The target is a DUF7734 domain-containing protein from Cyanophyceae.

Target sequence: MRALPWPLALERYSQDHPQEVLRVEVESEGESDLVLIYRGYSSSLRRPTPPDPEAAVIPPQARFLQLERLAAPYHPERSRVLAVYRNWGELTAWLAQEGIPVTE

Starting nanobody, numbered sequentially along the chain: EVQLVESGGGLVKPGGSLRLSCAASGRTSSLQLMAWFRQAPGKEREFVSAIIFGDLTVYADSVKGRFTISRDNAKNSLYLQMNSLRAEDTAVYYCAASTSPKYLVVPGLYQYWGQGTLVTVSS

Structure prediction before any mutation:
């Protein structure tokens, strides 16, 4: 598999694991966002006004802050946390173990 | 070509419960995101809850644990069960829908809206 930009790598993982929801915290242009990735689709939870609704939910320049893997179905009062990745090294090592190499 | 009609609003005492319904009609098979928003007098419309792809549920922090969103695909209906109601929940509640699951909390990106149903929480 060719290396992917990290947001696409997460969407690929999510396509292959419909039993999981990814909850990722990112920072872009001084603003933070919390993004759910489920069945290959990314959904922004925090951005009140997107600059371009056709732009990617996680832009390529976004900084990775943290990722939680959650079991689906998502429970509104509790999250079943399967794993937490708190930095780039942990993220990329995990994705490499899953066979999804990341560019950068 | 999608119509949304809310119902179930009313007057209720604090601590009480209401169930809101949203009947969807038209070309509903293309909808990937359905949500509830609410608007109190003098405030902006705010996100309450959404359901993505008919099964992934998301809640605003202010309602988590008290409200439950659900969908009945056979009836093309969206529901909001509201428990432990508080005076701050008083608002007009709107059903909304979109073909895109990208931005859940941005009202301006939802393509279809209902007319709203009033919920008043008062002693």
């Amino acid at each position: 598999m060719r290396a992917l930009p990290w947001p696409l790598a997460l969407e690929r993982y999510s396509q292959d694991h419909p039993q999981e929801v990814l909850r990722v915290e990112v920072e872009s242009e001084g603003e933070s966002d919390l993004v759910l990735i489920y069945r290959g689709y990314s959904s922004s939870l925090r951005r009140p006004t997107p600059p371009d609704p056709e732009a990617a939910v996680i832009p390529p320049q976004a900084r990775f802050l943290q990722l939680e893997r959650l079991a689906a179905p998502y429970h509104p009062e509790r999250s079943r946390v399967l794993a937490v990745y708190r930095n780039w090294g942990e993220l990329t090592a995990w994705l490499a173990q899953e066979g999804i190499p990341v560019t950068e | 070509e999608v119509q949304l009609v809310e119902s179930g609003g009313g007057l209720v005492k604090p601590g009480g419960s209401l169930r809101l319904s949203c009947a969807a009609s038209g070309r509903t098979s293309s909808l990937q995101l359905m949500a509830w928003f609410r608007q109190a007098p003098g405030k902006e419309r705010e996100f309450v809850s959404a359901i993505i792809f008919g099964d992934l549920t998301v809640y605003a922090d202010s309602v988590k644990g008290r409200f439950t969103i659900s969908r009945d695909n056979a009836k093309n209906s969206l529901y909001l069960q509201m428990n432990s109601l508080r005076a701050e929940d008083t608002a007009v509640y709107y059903c909304a829908a979109s073909t895109s699951p990208k931005y859940l909390v941005v009202p301006g990106l939802y393509q279809y809206w209902g007319q709203g149903t009033l919920v008043t929480v008062s002693s």

All structures and binding effects described here were computed, not measured.

## Trial 1: I52Q

With I52Q in place, the nanobody was predicted to bind worse than the starting design, which remained the reference. The swap put a polar amide in place of a hydrophobic side chain in CDR2. Neither version could be placed reliably on the target, so there were no contacts to explain the difference.

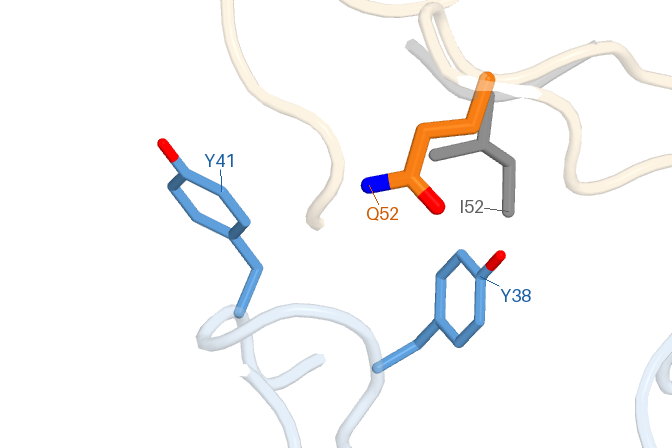
I52Q, with the old binder laid onto the new pose, showing the old side chain in gray, the new one in orange and target Tyr38 and Tyr41 in blue. Each close-up shows one of several predicted models, with close polar atoms joined by dashes; the description keeps to bonds found in a majority of the models.

## Trial 2: T57A

Our calculations indicated that T57A favored complex formation, and this variant became the reference. The binder now had a credible pose, although Ala57 in CDR2 only grazed target Tyr74. So slight a contact suggested that the benefit came from removing threonine's branched, polar side chain, perhaps letting the loop settle.

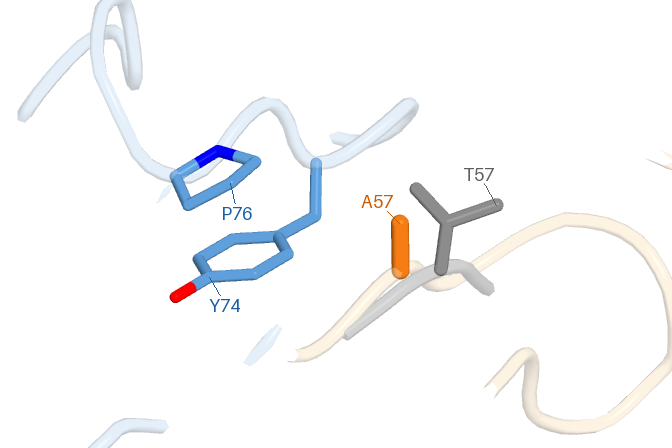
T57A beside target Tyr74 and Pro76.

## Trial 3: L109I

Following L109I, the binder was expected to bind less tightly, so the swap was dropped. Leu109 in CDR3 had rested against target Pro50 and Pro53, whereas the isoleucine variant had no dependable pose. Isoleucine is just as greasy but branches nearer the backbone, so shape probably mattered against these rigid rings.

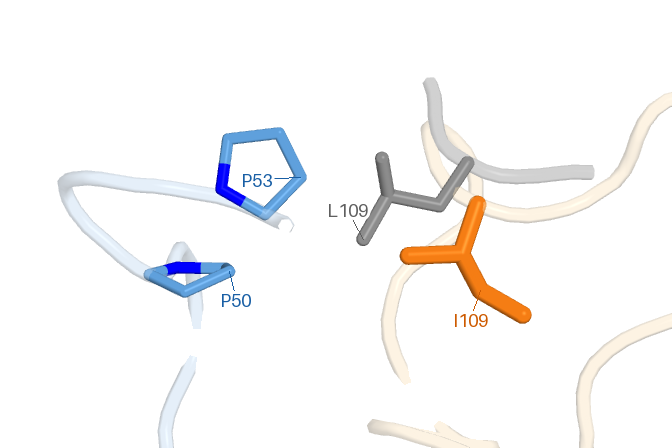
L109I with target Pro50 and Pro53.

## Trial 4: I52P

When I52P went in, the reference remained the better predicted binder. Its Ile52 only brushed target Leu36 and Ser43, yet proline left the whole pose uncertain. Proline restricts the backbone and removes an amide hydrogen, so it may have distorted CDR2.

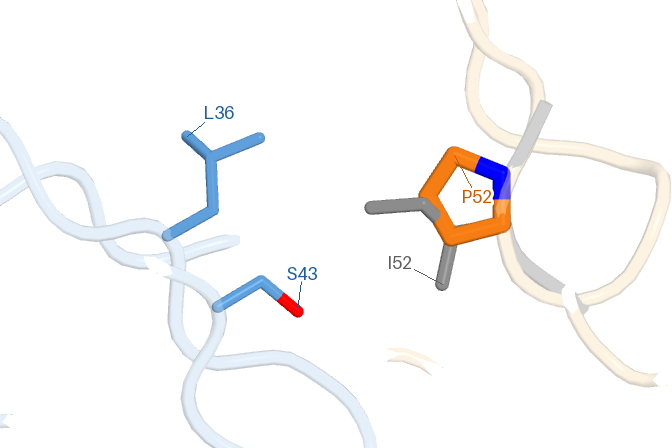
I52P near target Leu36 and Ser43.

## Trial 5: Y59R

With Y59R in place, predicted binding improved, and the swap joined T57A in the reference. Tyr59 in CDR2 had lain against target Pro76. Arginine kept that contact and added a salt bridge to target Glu77. The likely advantage was a side chain with both an aliphatic stem for packing and a positive tip for the carboxylate.

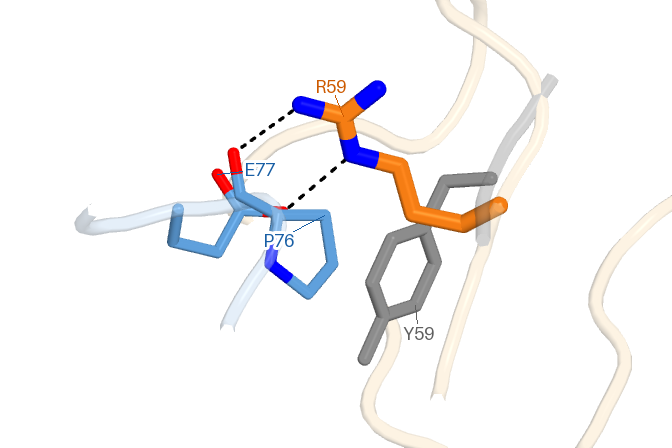
Y59R with target Pro76 and Glu77.

## Trial 6: L56A

The calculations indicated that L56A strongly disfavored complex formation, and the reference stood. Leu56 in CDR2 had nestled against target Val21, Tyr38 and Tyr74. With only a methyl group there, no reliable pose emerged, suggesting that this version of the binder depended on leucine covering that hydrophobic patch.

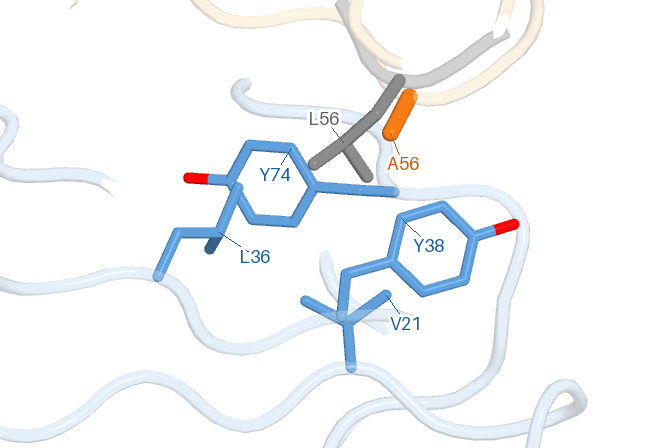
L56A among target Val21, Leu36, Tyr38 and Tyr74.

## Trial 7: Y103M

Following Y103M, the binder was predicted to hold the target far less tightly, so tyrosine stayed. Tyr103 in CDR3 had contacted target Ser44, Arg47, Pro50 and Val57, while the methionine variant could not be positioned with confidence. A narrow, flexible chain was probably a poor substitute for a broad ring spanning those residues.

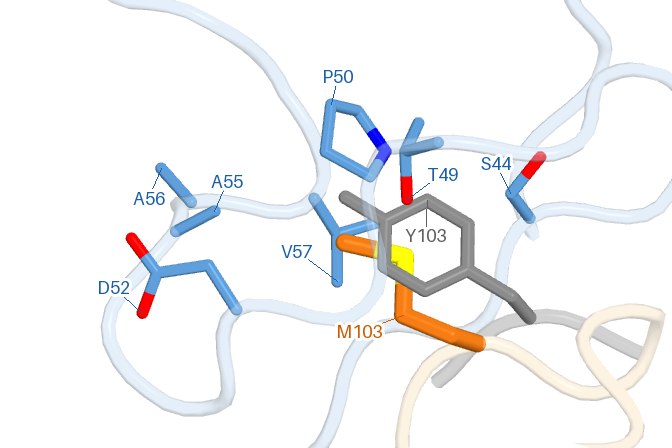
Y103M with surrounding target residues, including Ser44, Pro50, Ala55 and Val57.

## Trial 8: F53L

Once F53L was made, the reference was outperformed by a wide margin in predicted binding, and the variant replaced it. Leu53 in CDR2 lay against target Tyr38 and Tyr41, as phenylalanine had. The gains appeared elsewhere: binder Gln32 now packed against and hydrogen-bonded to target Tyr41, and binder Asp55 met target Tyr38. The smaller leucine plausibly let its neighbors approach while preserving the hydrophobic contact.

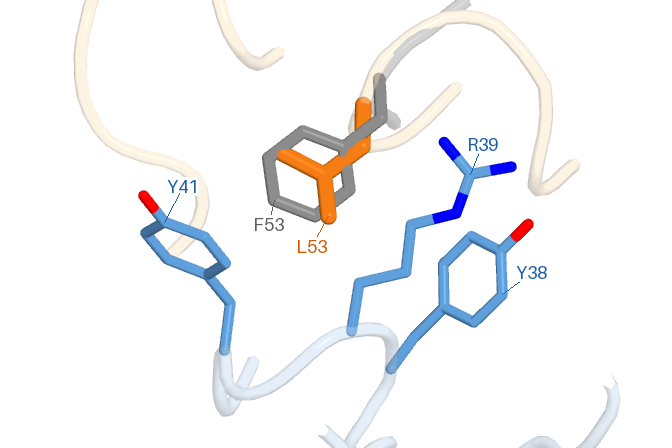
F53L beside target Tyr38, Arg39 and Tyr41.

## Trial 9: I52Y

With I52Y in place, modelled binding was far worse, and the swap was discarded. The light contacts of binder Ile52 with target Leu36 and Ser43 gave way to an unresolved pose. There may have been no room for an aromatic ring, since a light contact need not imply an empty pocket.

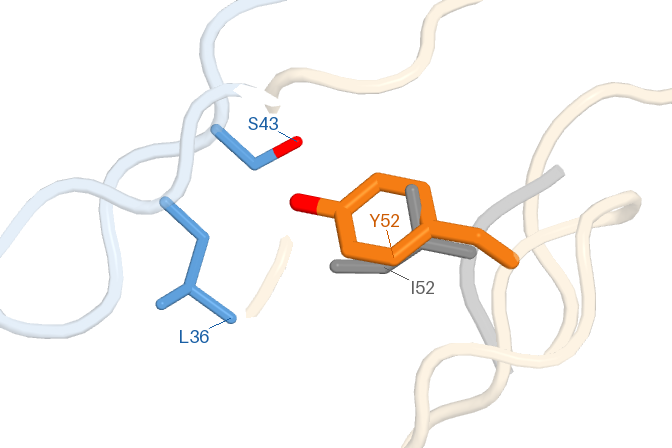
I52Y near target Leu36 and Ser43, with the variant laid onto the earlier design's pose.

## Trial 10: L56F

By our calculations, L56F made complex formation much less favorable, and leucine was retained. Phenylalanine reached the same target residues as leucine: Val21, Leu36, Tyr38 and Tyr74. Binder Val58 even gained contact with target Leu36. However, binder Gln32 lost its packing and hydrogen bond with target Tyr41, and binder Arg59 lost its salt bridge to target Glu77. Accommodating the larger ring apparently shifted the binder at the expense of those polar interactions.

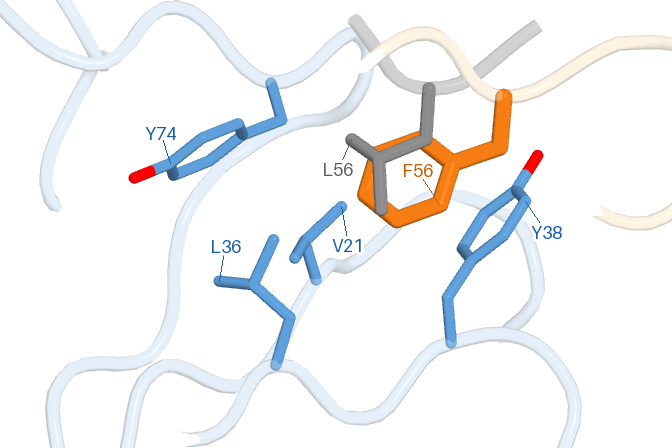
L56F against target Val21, Leu36, Tyr38 and Tyr74.

## Trial 11: L56V

After L56V, the binder was expected to bind less tightly, leaving the reference unchanged. Valine kept contact with target Tyr38 and Tyr74 but no longer reached Val21 or Leu36. A backbone hydrogen bond appeared between binder Ala57 and target Tyr74, though in this setting it seemingly did not repay the lost packing.

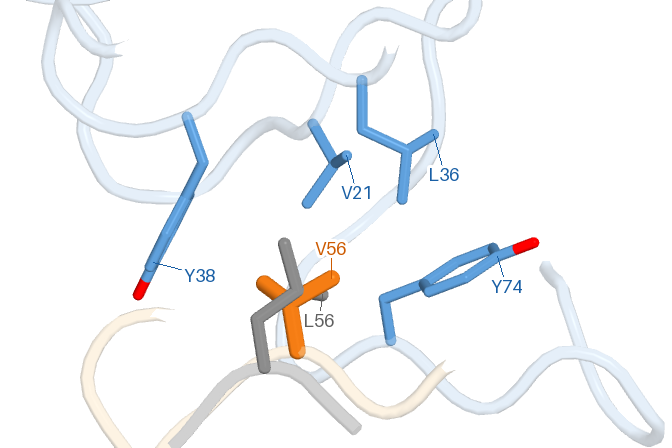
L56V with target Val21, Leu36, Tyr38 and Tyr74.

## Trial 12: L56P

When L56P was introduced, the reference remained by far the better predicted binder. Leucine's contacts with target Val21, Leu36, Tyr38 and Tyr74 gave way to a complex with no trustworthy arrangement. Proline probably combined a shorter reach with a backbone constraint that did not suit CDR2.

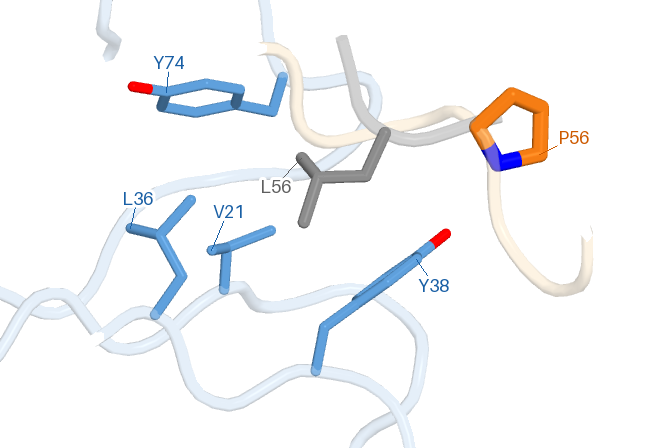
L56P among target Val21, Leu36, Tyr38 and Tyr74, with the variant laid onto the earlier design's pose.

## Trial 13: L104V

With L104V in place, the nanobody was predicted to bind better, and it became the reference. Leu104 in CDR3 had touched target Ser43 and Leu45 while hydrogen-bonding, backbone to backbone, with target Ser44. Valine gave up the Ser43 contact and kept the rest, so contacts alone did not explain the gain. Its preference for an extended backbone may have helped CDR3 pair with the target strand.

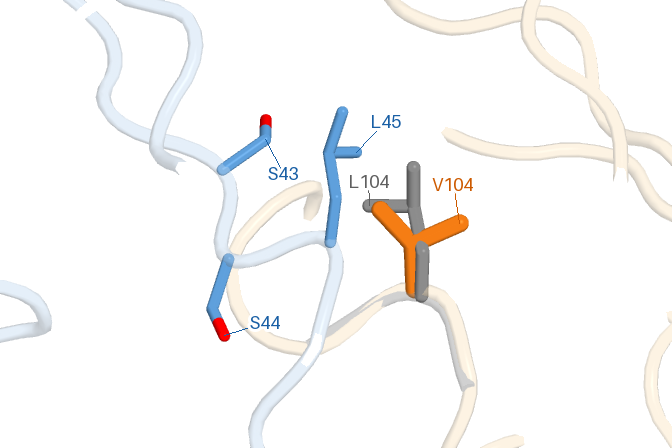
L104V alongside target Ser43, Ser44 and Leu45.

## Trial 14: L53N

Our calculations indicated that L53N strongly disfavored the complex, and it was not carried forward. Binder Leu53 had packed against target Tyr38 and Tyr41, whereas asparagine only skimmed them. The two side chains are broadly similar in shape, so this position appeared to need hydrophobic character as well as modest size.

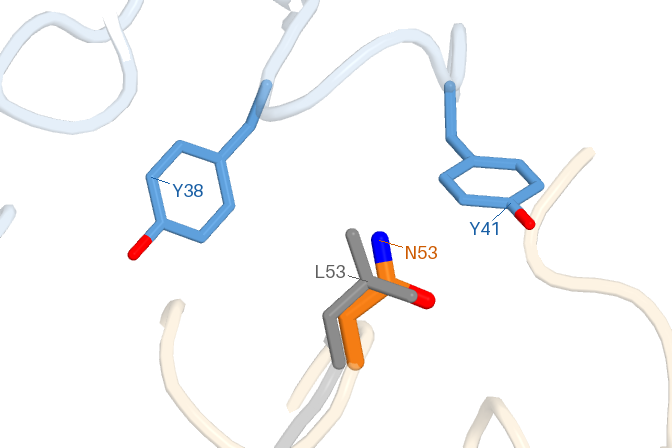
L53N beside target Tyr38 and Tyr41.

## Trial 15: L56A

Following L56A, the binder was expected to bind about as tightly as the reference, which was kept. Of leucine's target partners, Val21, Leu36, Tyr38 and Tyr74, alanine retained only Tyr38. Its neighbors seemed to compensate: binder Asp55 met target Pro73, binder Ala57 formed a backbone hydrogen bond with target Tyr74, and binder Val58 leaned on that same tyrosine. This swap had carried a large predicted cost in trial 6, before F53L and L104V. Those changes may have made the interface less dependent on binder Leu56.

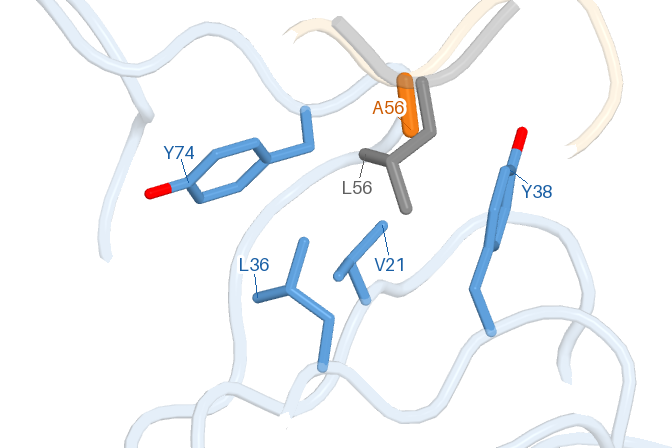
L56A near target Val21, Leu36, Tyr38 and Tyr74.

## Trial 16: L56V

When L56V went in, the reference was roughly matched in predicted binding and stayed in place. Valine again held target Tyr38 and Tyr74 while losing Val21 and Leu36. Only L104V separated this background from that of trial 11, suggesting that a change in CDR3 had made lost packing in CDR2 easier to tolerate. The contacts did not show how.

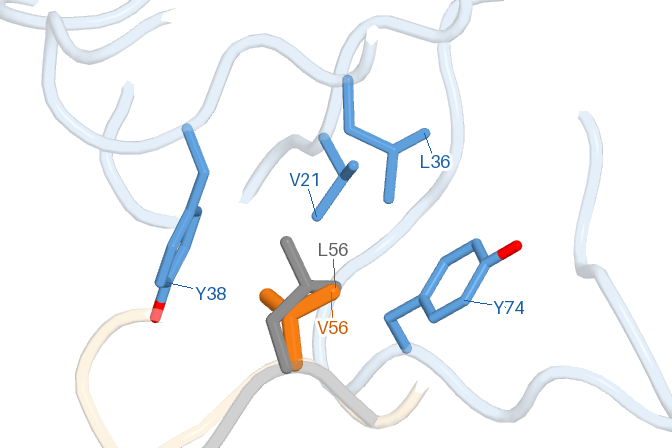
L56V beside target Val21, Leu36, Tyr38 and Tyr74.

## The best design

The best design overall was the reference from trial 13, carrying F53L, T57A, Y59R and L104V. It was predicted to bind far better than the start, with a confidently modelled interface.

Final sequence: EVQLVESGGGLVKPGGSLRLSCAASGRTSSLQLMAWFRQAPGKEREFVSAIILGDLAVRADSVKGRFTISRDNAKNSLYLQMNSLRAEDTAVYYCAASTSPKYVVVPGLYQYWGQGTLVTVSS

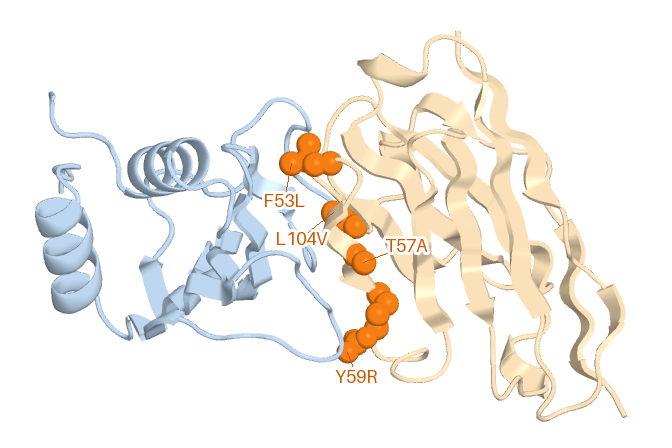
The whole final complex, with the target in pale blue, the binder in pale orange and the side chains that differ from the start as orange spheres.

## What this target wanted

The predictions favored an interface shared between CDR3 and CDR2. In CDR3, the backbones of Lys102 and Val104 paired with that of target Ser44, and valine was preferred to leucine at 104. Binder Tyr103 lay against target Ser44, Pro50, Pro53 and Val57 and hydrogen-bonded to the backbone of target Ala55. Binder Val105, Val106 and Leu109 covered the proline-rich target loop from Leu45 to Pro53. Hydrophobicity alone seemed insufficient here, since methionine at 103 and isoleucine at 109 both weakened predicted binding.

In CDR2, the predictions favored a medium-sized aliphatic residue at 53 against target Tyr38 and Tyr41, a small one at 57, and arginine at 59 to reach target Glu77. They argued against phenylalanine or asparagine at binder position 53, and against replacing binder Ile52 with glutamine, proline or tyrosine. Leucine was the dependable choice at binder position 56, facing target Val21, Leu36, Tyr38 and Tyr74. Alanine and valine matched it only once the rest of the interface had improved, while a bulky phenylalanine or a rigid proline there was strongly disfavored.